Sequence changes in a nanobody designed against GreA

The target was transcription elongation factor GreA from Eubacteriales.

Target sequence: MAENKRLVVTREGLQKMKEELEYKETTEKMRIAEQLKVAISYGDLSENAEYDAAKNDQAALEQRITELRAMIENAVVVDESKINTDAVNFGTRVTIVDVDDEDEEEEEYVIVGTSESDPANGKLSNESPVGAALIGAHIGETVTAVTPGGVRRLRVVNIAL

Starting nanobody, numbered sequentially rather than by an antibody scheme: EVQLVESGGGLVQAGGSLGLSCSASGLSISRFRMGWYRQAPGKQREFVARIRINGKAKYADTVKGRFTISRDNAKNTVYLQMNSLKPEDTAVYYCSSYNRIVGEYWGQGTLVTVSS

Predicted structure:
């Protein structure tokens, strides 16, 4: 039996996955089916770039649908009422500063599961090098994360919900 | 996709003024240190100004007192007001965004030419 990977998510995160799955299983599937129908109407499939592109889009869509179904099936919803803010944890909003940054710029992130990661918009995966290093840290603590861009020494300034 | 798009460049007489803007999409500038850099022909790109997430600004000595950086987080736009322009301010001006987790993004640049 293949080991199922547990995916820790918020209630909102799970709902967004379900909404994406429904959209892809209905609207996007129909759009790509129409693209294939149009491409086939051109005839000679052996040199049909639009057919090839539509087939590639179909494969990517089916892969994403399979991924979403697996994530939803293996999702474990965090009870937000039991998240405490004594330490950085899944679902907490953490404020950090890079101790080597002369500007001492504070940056704020919500710790989320990898499927919800969007660092440019403040959602940092708990499995990323920085996210993982922050888990369990307390206010005032400095953690070290090793990233492809180098070593980051980050001080936790605040933890909230 | 993240994009930074500069506008407002052009030809201006020495002593004149020009306002640049940088519109961002794909990121919220409220989460980034924003900045302006410039590159004159045959020169290295140099720092002009930056504005922190908390709104505090820093300037290169060569532009201090003449240039003002500002941000409008609601419009997702950063501005550079340039006054008392000199021919040596002629350069391509680039908008930048930075934070420690995501790194940096750059715009394509806008040309400012200051004629004597």
């Amino acid at each position: 039996m293949a080991e199922n990977k547990r995916l820790v998510v918020t209630r909102e995160g799970l709902q967004k996955m379900k909404e994406e799955l429904e959209y892809k299983e209905t609207t996007e599937k129909m759009r790509i089916a129409e693209q294939l129908k149009v491409a086939i109407s051109y005839g000679d499939l052996s040199e049909n770039a639009e057919y090839d592109a539509a087939k590639n889009d179909q494969a990517a869509l089916e892969q994403r649908i399979t991924e979403l179904r697996a994530m939803i099936e293996n999702a474990v919803v965090v009870d937000e009422s039991k998240i405490n803010t004594d330490a950085v944890n899944f679902g907490t909003r953490v404020t950090i500063v890079d101790v080597d940054d002369e500007d001492e710029e504070e940056e704020e992130y919500v710790i989320v599961g990898t499927s919800e990661s969007d660092p440019a918009n403040g959602k940092l995966s708990n499995e990323s090098p920085v996210g993982a290093a922050l888990i369990g840290a307390h206010i005032g603590e400095t953690v070290t994360a090793v990233t492809p861009g180098g070593v980051r020494r980050l001080r936790v300034v605040n933890i909230a919900l | 996709e993240v994009q930074l798009v500069e506008s407002g460049g052009g030809l201006v007489q020495a002593g004149g003024s020009l306002g640049l803007s940088c519109s961002a999409s794909g990121l919220s500038i409220s989460r980034f240190r924003m900045g302006w850099y410039r590159q004159a022909p045959g020169k290295q790109r140099e720092f002009v100004a930056r504005i922190r997430i908390n709104g505090k600004a820093k300037y290169a000595d060569t532009v201090k007192g003449r240039f003002t950086i500002s941000r409008d987080n609601a419009k997702n736009t950063v501005y550079l007001q340039m006054n008392s322009l000199k021919p040596e301010d002629t350069a391509v001006y680039y908008c930048s965004s930075y934070n420690r987790i995501v790194g940096e993004y750059w715009g394509q640049g806008t040309l400012v030419t200051v004629s004597s």

All structures and binding effects described here were computed, not measured.

Step 1. The binder received N99Y and R100G in CDR3. Asn99 had contacted target Glu107 and hydrogen-bonded to Tyr109, while Arg100 had formed a salt bridge with target Asp98 and a backbone hydrogen bond to Glu107. Relative to the starting design, which remained the parent sequence, predicted affinity was about the same. Both new residues only grazed the target, but new contacts elsewhere, including binder Leu27 with target Ala120, may have compensated.

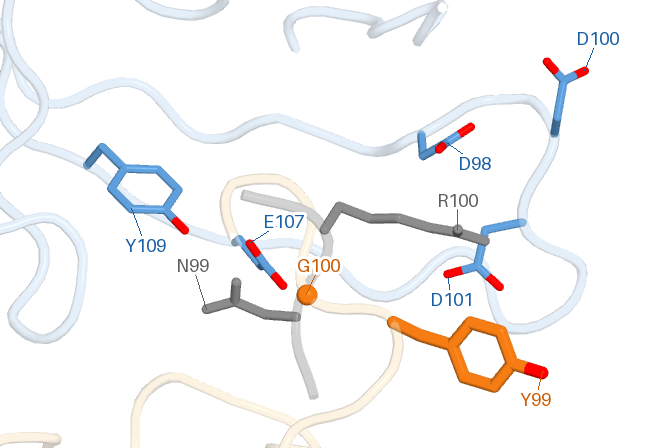
N99Y and R100G are shown near target Asp98, Glu107 and Tyr109, with old side chains gray, new ones orange and target residues blue. These views use one predicted model apiece and draw its polar contacts as dashes; the text counts only contacts that most of the models share.

Step 2. R31I replaced a CDR1 arginine that had hydrogen-bonded to the backbone of target Glu108 and rested against Asn121 and Gly122. Following this change, predicted binding was enhanced, and the variant became the parent sequence. Ile31 lay against target Tyr109, binder Leu27 reached target Ala120, and binder Ser28 formed a backbone-to-backbone hydrogen bond with that alanine. Better seating of CDR1 may have outweighed the contacts lost by binder Arg50, Asn99 and Arg100.

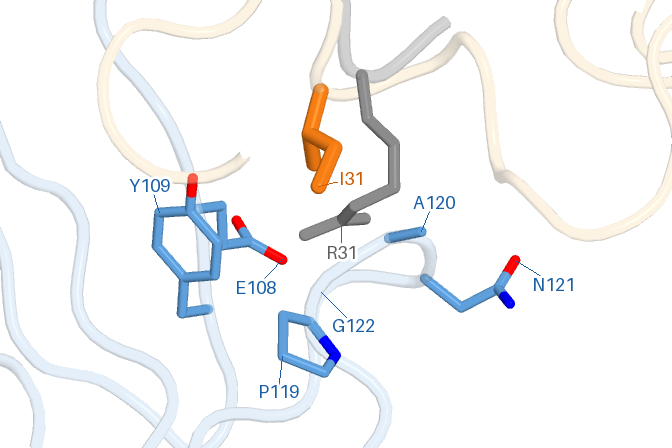
R31I is shown with target Glu108, Tyr109, Ala120 and Asn121.

Step 3. F32L and I101E altered CDR1 Phe32, which had touched target Ala120, and CDR3 Ile101, which had touched target Tyr109 and Val130. The modelled interaction suffered greatly, and the parent sequence was kept. The variant could not be placed reliably on the target. A carboxylate would probably be costly on that nonpolar patch, although losing the aromatic ring may also have mattered.

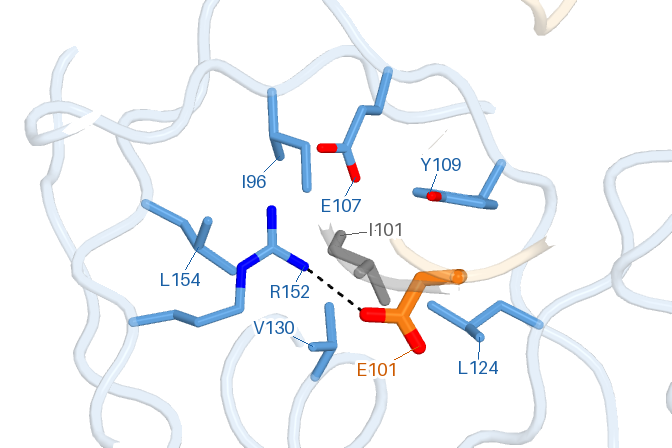
I101E is shown with target Ile96, Tyr109 and Val130.

Step 4. I31Q put a longer, polar side chain where binder Ile31 had met target Tyr109. The predicted outcome against the parent sequence was a loss, and Ile31 stayed. No dependable binding geometry emerged, so contacts could not explain the result.

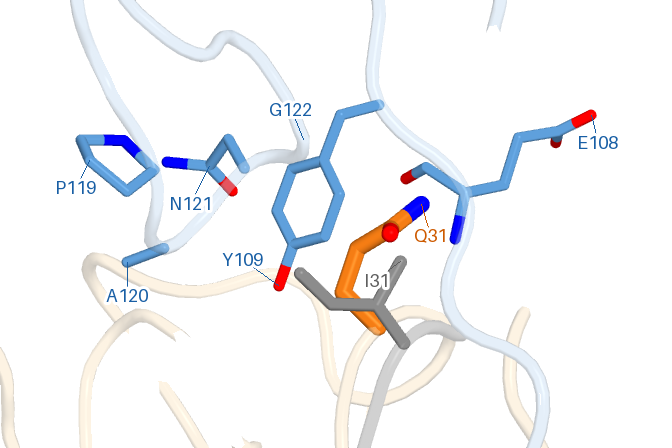
I31Q is shown with target Glu108, Tyr109 and Asn121.

Step 5. L27E introduced an acid where CDR1 Leu27 had rested on target Ala120. The mutant was expected to bind far less avidly than the parent sequence and was dropped. Its position on the target was uncertain, but a charged group would plausibly be a poor partner for the alanine methyl group, especially on an acidic target.

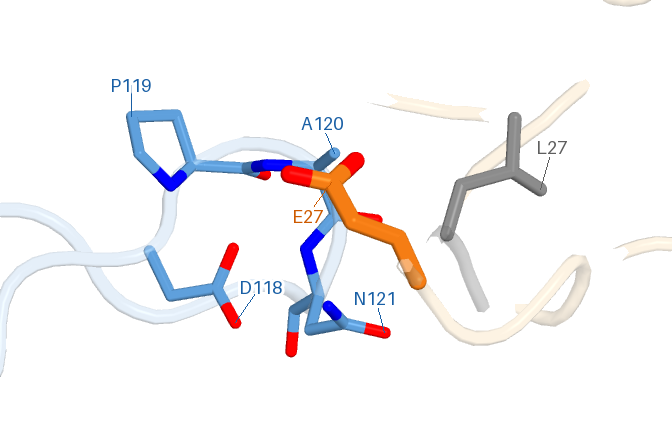
L27E, laid onto the parent sequence's pose, is shown with target Asp118, Pro119 and Ala120.

Step 6. I31T substituted a smaller, hydroxyl-bearing residue for the CDR1 isoleucine beside target Tyr109. After this change, the binder showed a large computed loss in affinity, and the parent sequence stood. No trustworthy complex was obtained. Threonine shares isoleucine's β-branching, so that feature alone was apparently insufficient.

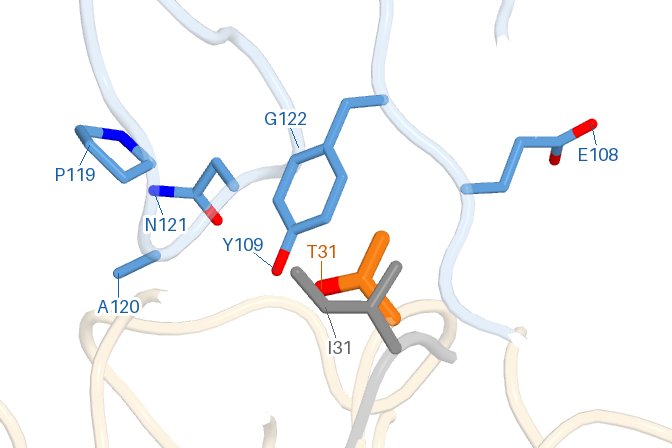
I31T is shown with target Glu108, Tyr109 and Asn121.

Step 7. G26E and S28D in CDR1 were combined with I101L in CDR3. The backbones of Gly26 and Ser28 had hydrogen-bonded to target Asn121, Ser28 had also bonded to target Ala120, and Ile101 had contacted target Tyr109 and Val130. Relative to the parent sequence, predicted affinity was sharply lowered, and none of the changes was kept. The binding mode was unresolved. Added negative charge, lost glycine flexibility or leucine's different shape could each have contributed.

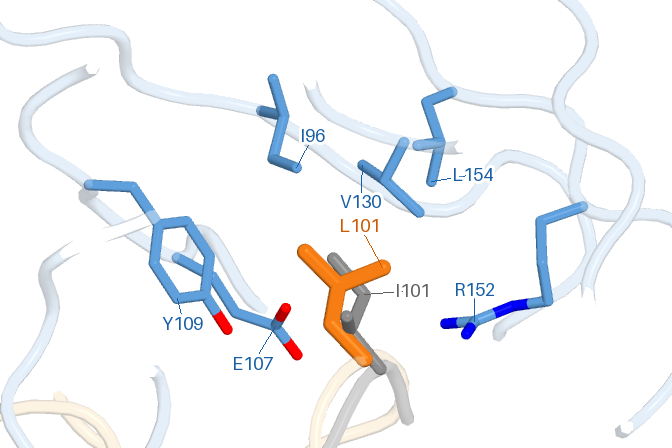
I101L is shown with target Ile96, Tyr109 and Val130.

Step 8. L27S and S28P replaced the CDR1 leucine touching target Ala120 and the serine whose backbone had bonded to target Ala120 and Asn121. Following these changes, modelled binding was greatly reduced, and both were discarded. No convincing pose was found. Serine offers less nonpolar surface than leucine, and proline restricts the backbone and lacks an amide hydrogen, so either could have loosened this stretch.

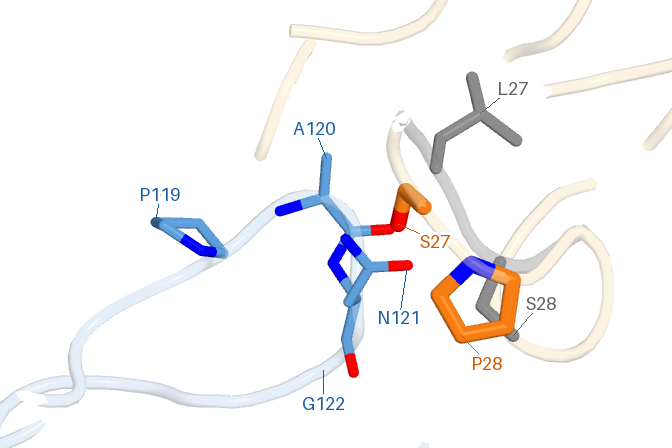
L27S and S28P, laid onto the parent sequence's pose, are shown with target Ala120 and Asn121.

Step 9. R50K and R100H replaced two binder arginines. Arg50 in CDR2 had only brushed target Asp103. Arg100 in CDR3 had formed a salt bridge with target Asp98, touched Asp101 and made a backbone hydrogen bond to Arg152. The predicted interaction benefited, and both changes entered the parent sequence. Lys50 formed a salt bridge with target Asp103, while binder Arg33 lost its own. His100 lay against target Asp98 and Glu107, with its backbone bonded to Thr147, and binder Tyr98 gained a hydrogen bond to target Arg152. The smaller side chains may have fitted this acidic surface better, but their contributions were not separated.

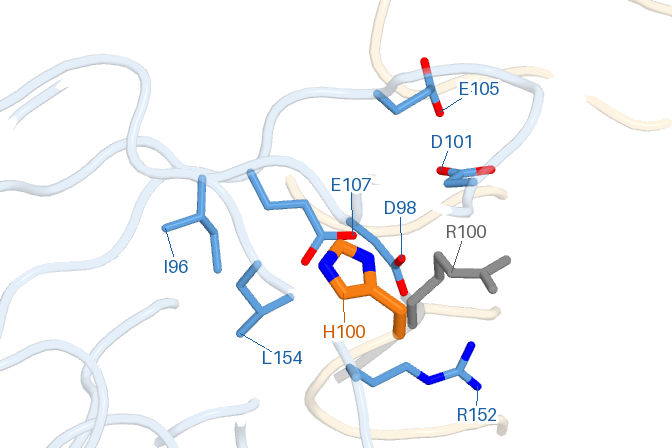
R100H is shown with target Asp98, Asp101, Glu107 and Arg152.

Step 10. I101V removed one carbon from the CDR3 residue that had contacted target Ile96, Tyr109, Val130 and Leu154. The computed outcome against the parent sequence was a gain, and the change was carried forward. Val101 retained the contacts with target Tyr109 and Val130, and binder Arg33 recovered its salt bridge with target Asp103. A compact nonpolar residue may have let neighbouring loops settle more favorably, despite touching less of the patch itself.

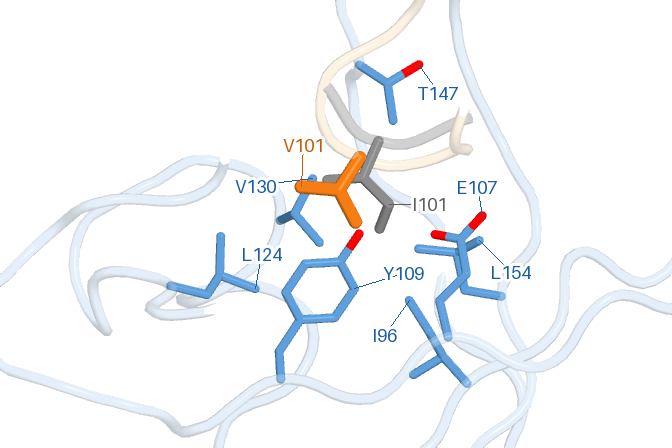
I101V is shown with target Ile96, Tyr109, Val130 and Leu154.

Step 11. I31N and Y98F altered CDR1 Ile31, which had lain against target Tyr109 and Asn121, and CDR3 Tyr98, by then in only marginal contact with target Arg152. The mutant was expected to bind more avidly than the parent sequence and replaced it. Asn31 touched target Glu107 and hydrogen-bonded to the Glu108 backbone. Phe98 made no lasting target contact, while binder His100 gained hydrogen bonds to target Asp98 and Glu107. Asparagine may have had a reach suited to that backbone which glutamine and threonine lacked, although Y98F could also have helped indirectly.

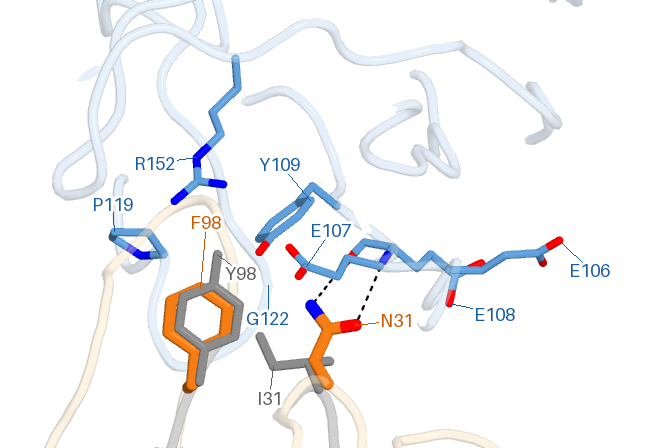
I31N and Y98F are shown with target Glu107, Glu108, Tyr109 and Arg152.

Step 12. I53V and K58R were made in CDR2. Ile53 had rested on target Glu105 and bonded to it through the binder backbone, whereas Lys58 had no consistent partner. After these changes, the binder showed a predicted loss in affinity, and the parent sequence was retained. Val53 merely skimmed target Glu105 and Glu106, and Arg58 remained unengaged. The weakened hold on Glu105 was the likelier cause, though it was not tested alone.

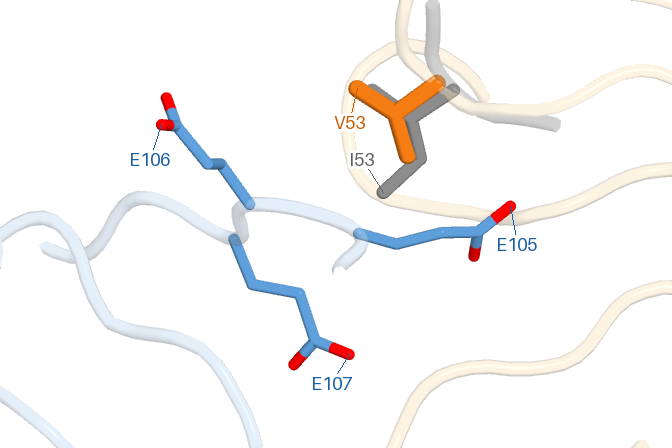
I53V is shown with target Glu105, Glu106 and Glu107.

Step 13. F32R replaced the CDR1 aromatic ring that had lain against target Ala120. Relative to the parent sequence, computed affinity was greatly lowered, and Phe32 was kept. Arg32 found no stable partner, binder Asn31 lost target Glu107, and binder His100 lost target Asp101. Nonpolar contact appeared to matter more here than a charge complementary to the acidic target.

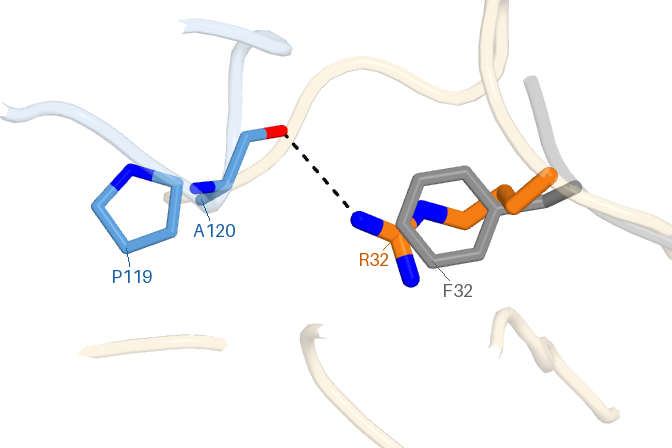
F32R is shown with target Pro119 and Ala120.

Step 14. N31R restored the starting CDR1 arginine where Asn31 had engaged target Glu107 and Glu108, and K58E reversed the charge of an unengaged CDR2 residue. Following these changes, predicted binding was reduced, and the parent sequence stood. Arg31 still bonded to the target Glu108 backbone and reached Asn121 and Gly122, but binder Leu27 lost target Ala120. Glu58 sat near the like-charged target Asp103. Either a displaced CDR1 or charge repulsion could have been responsible.

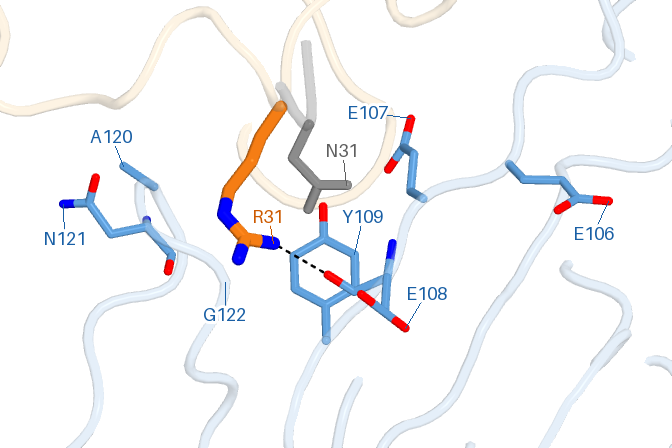
N31R is shown with target Glu107, Glu108, Asn121 and Gly122.

Step 15. S28T in CDR1 was combined with R52L and K58E in CDR2. Ser28 had made backbone hydrogen bonds to target Ala120 and Asn121, Arg52 had formed a salt bridge with target Asp103 and touched Glu105, and Lys58 had no regular partner. The modelled interaction benefited, and all three changes were kept. Thr28 preserved the backbone bonds and added a hydrogen bond to target Asn121. Leu52 still touched target Asp103 and Glu105 without the salt bridge, Glu58 again lay near Asp103, and binder His100 lost hydrogen bonds to target Asp98 and Asp101. The added CDR1 bond may have helped offset these costs, but no change was isolated.

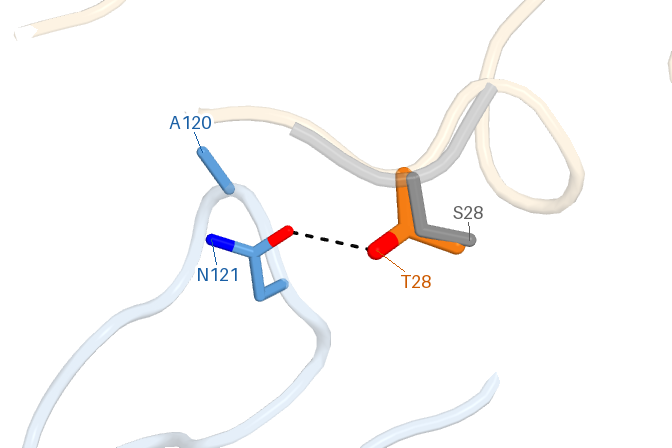
S28T is shown with target Ala120 and Asn121.

The step 15 design was the best overall and was predicted to bind far better than the start, with a confidently modelled interface. It carried S28T, R31N, R50K, R52L, K58E, Y98F, R100H and I101V.

Final sequence: EVQLVESGGGLVQAGGSLGLSCSASGLTISNFRMGWYRQAPGKQREFVAKILINGKAEYADTVKGRFTISRDNAKNTVYLQMNSLKPEDTAVYYCSSFNHVVGEYWGQGTLVTVSS

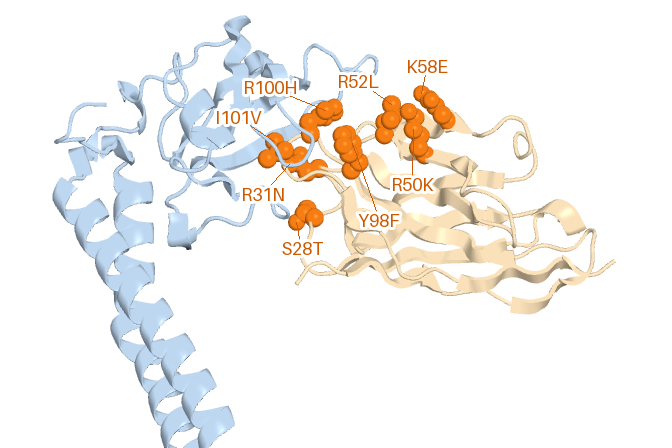
The final complex is shown with the target pale blue, the binder pale orange and side chains that differ from the start as orange spheres.

In CDR1, the predictions favored Gly26 and Thr28 hydrogen-bonding to the target's Ala120–Asn121 loop, with nonpolar Leu27 and Phe32 against Ala120. Position 31 suited asparagine, bonded to the target Glu108 backbone, or isoleucine, against target Tyr109. At the target's acidic loop of Asp101, Asp103 and Glu105, the favored binder supplied positive charge through Arg33 and Lys50 and aliphatic contact through Leu52 and Ile53. In CDR3, it presented polar Asn99 and His100 to target Glu107, small nonpolar Val101 to target Tyr109 and Val130, and Val102 to target Pro119.

The predictions argued against glutamate at binder position 27, arginine at 32, and glutamine, threonine or arginine at 31. Less certainly, because they were tried only in combination, they also disfavored acids at 26, 28 or 101, serine at 27, proline at 28, leucine at 32 or 101, and valine at 53.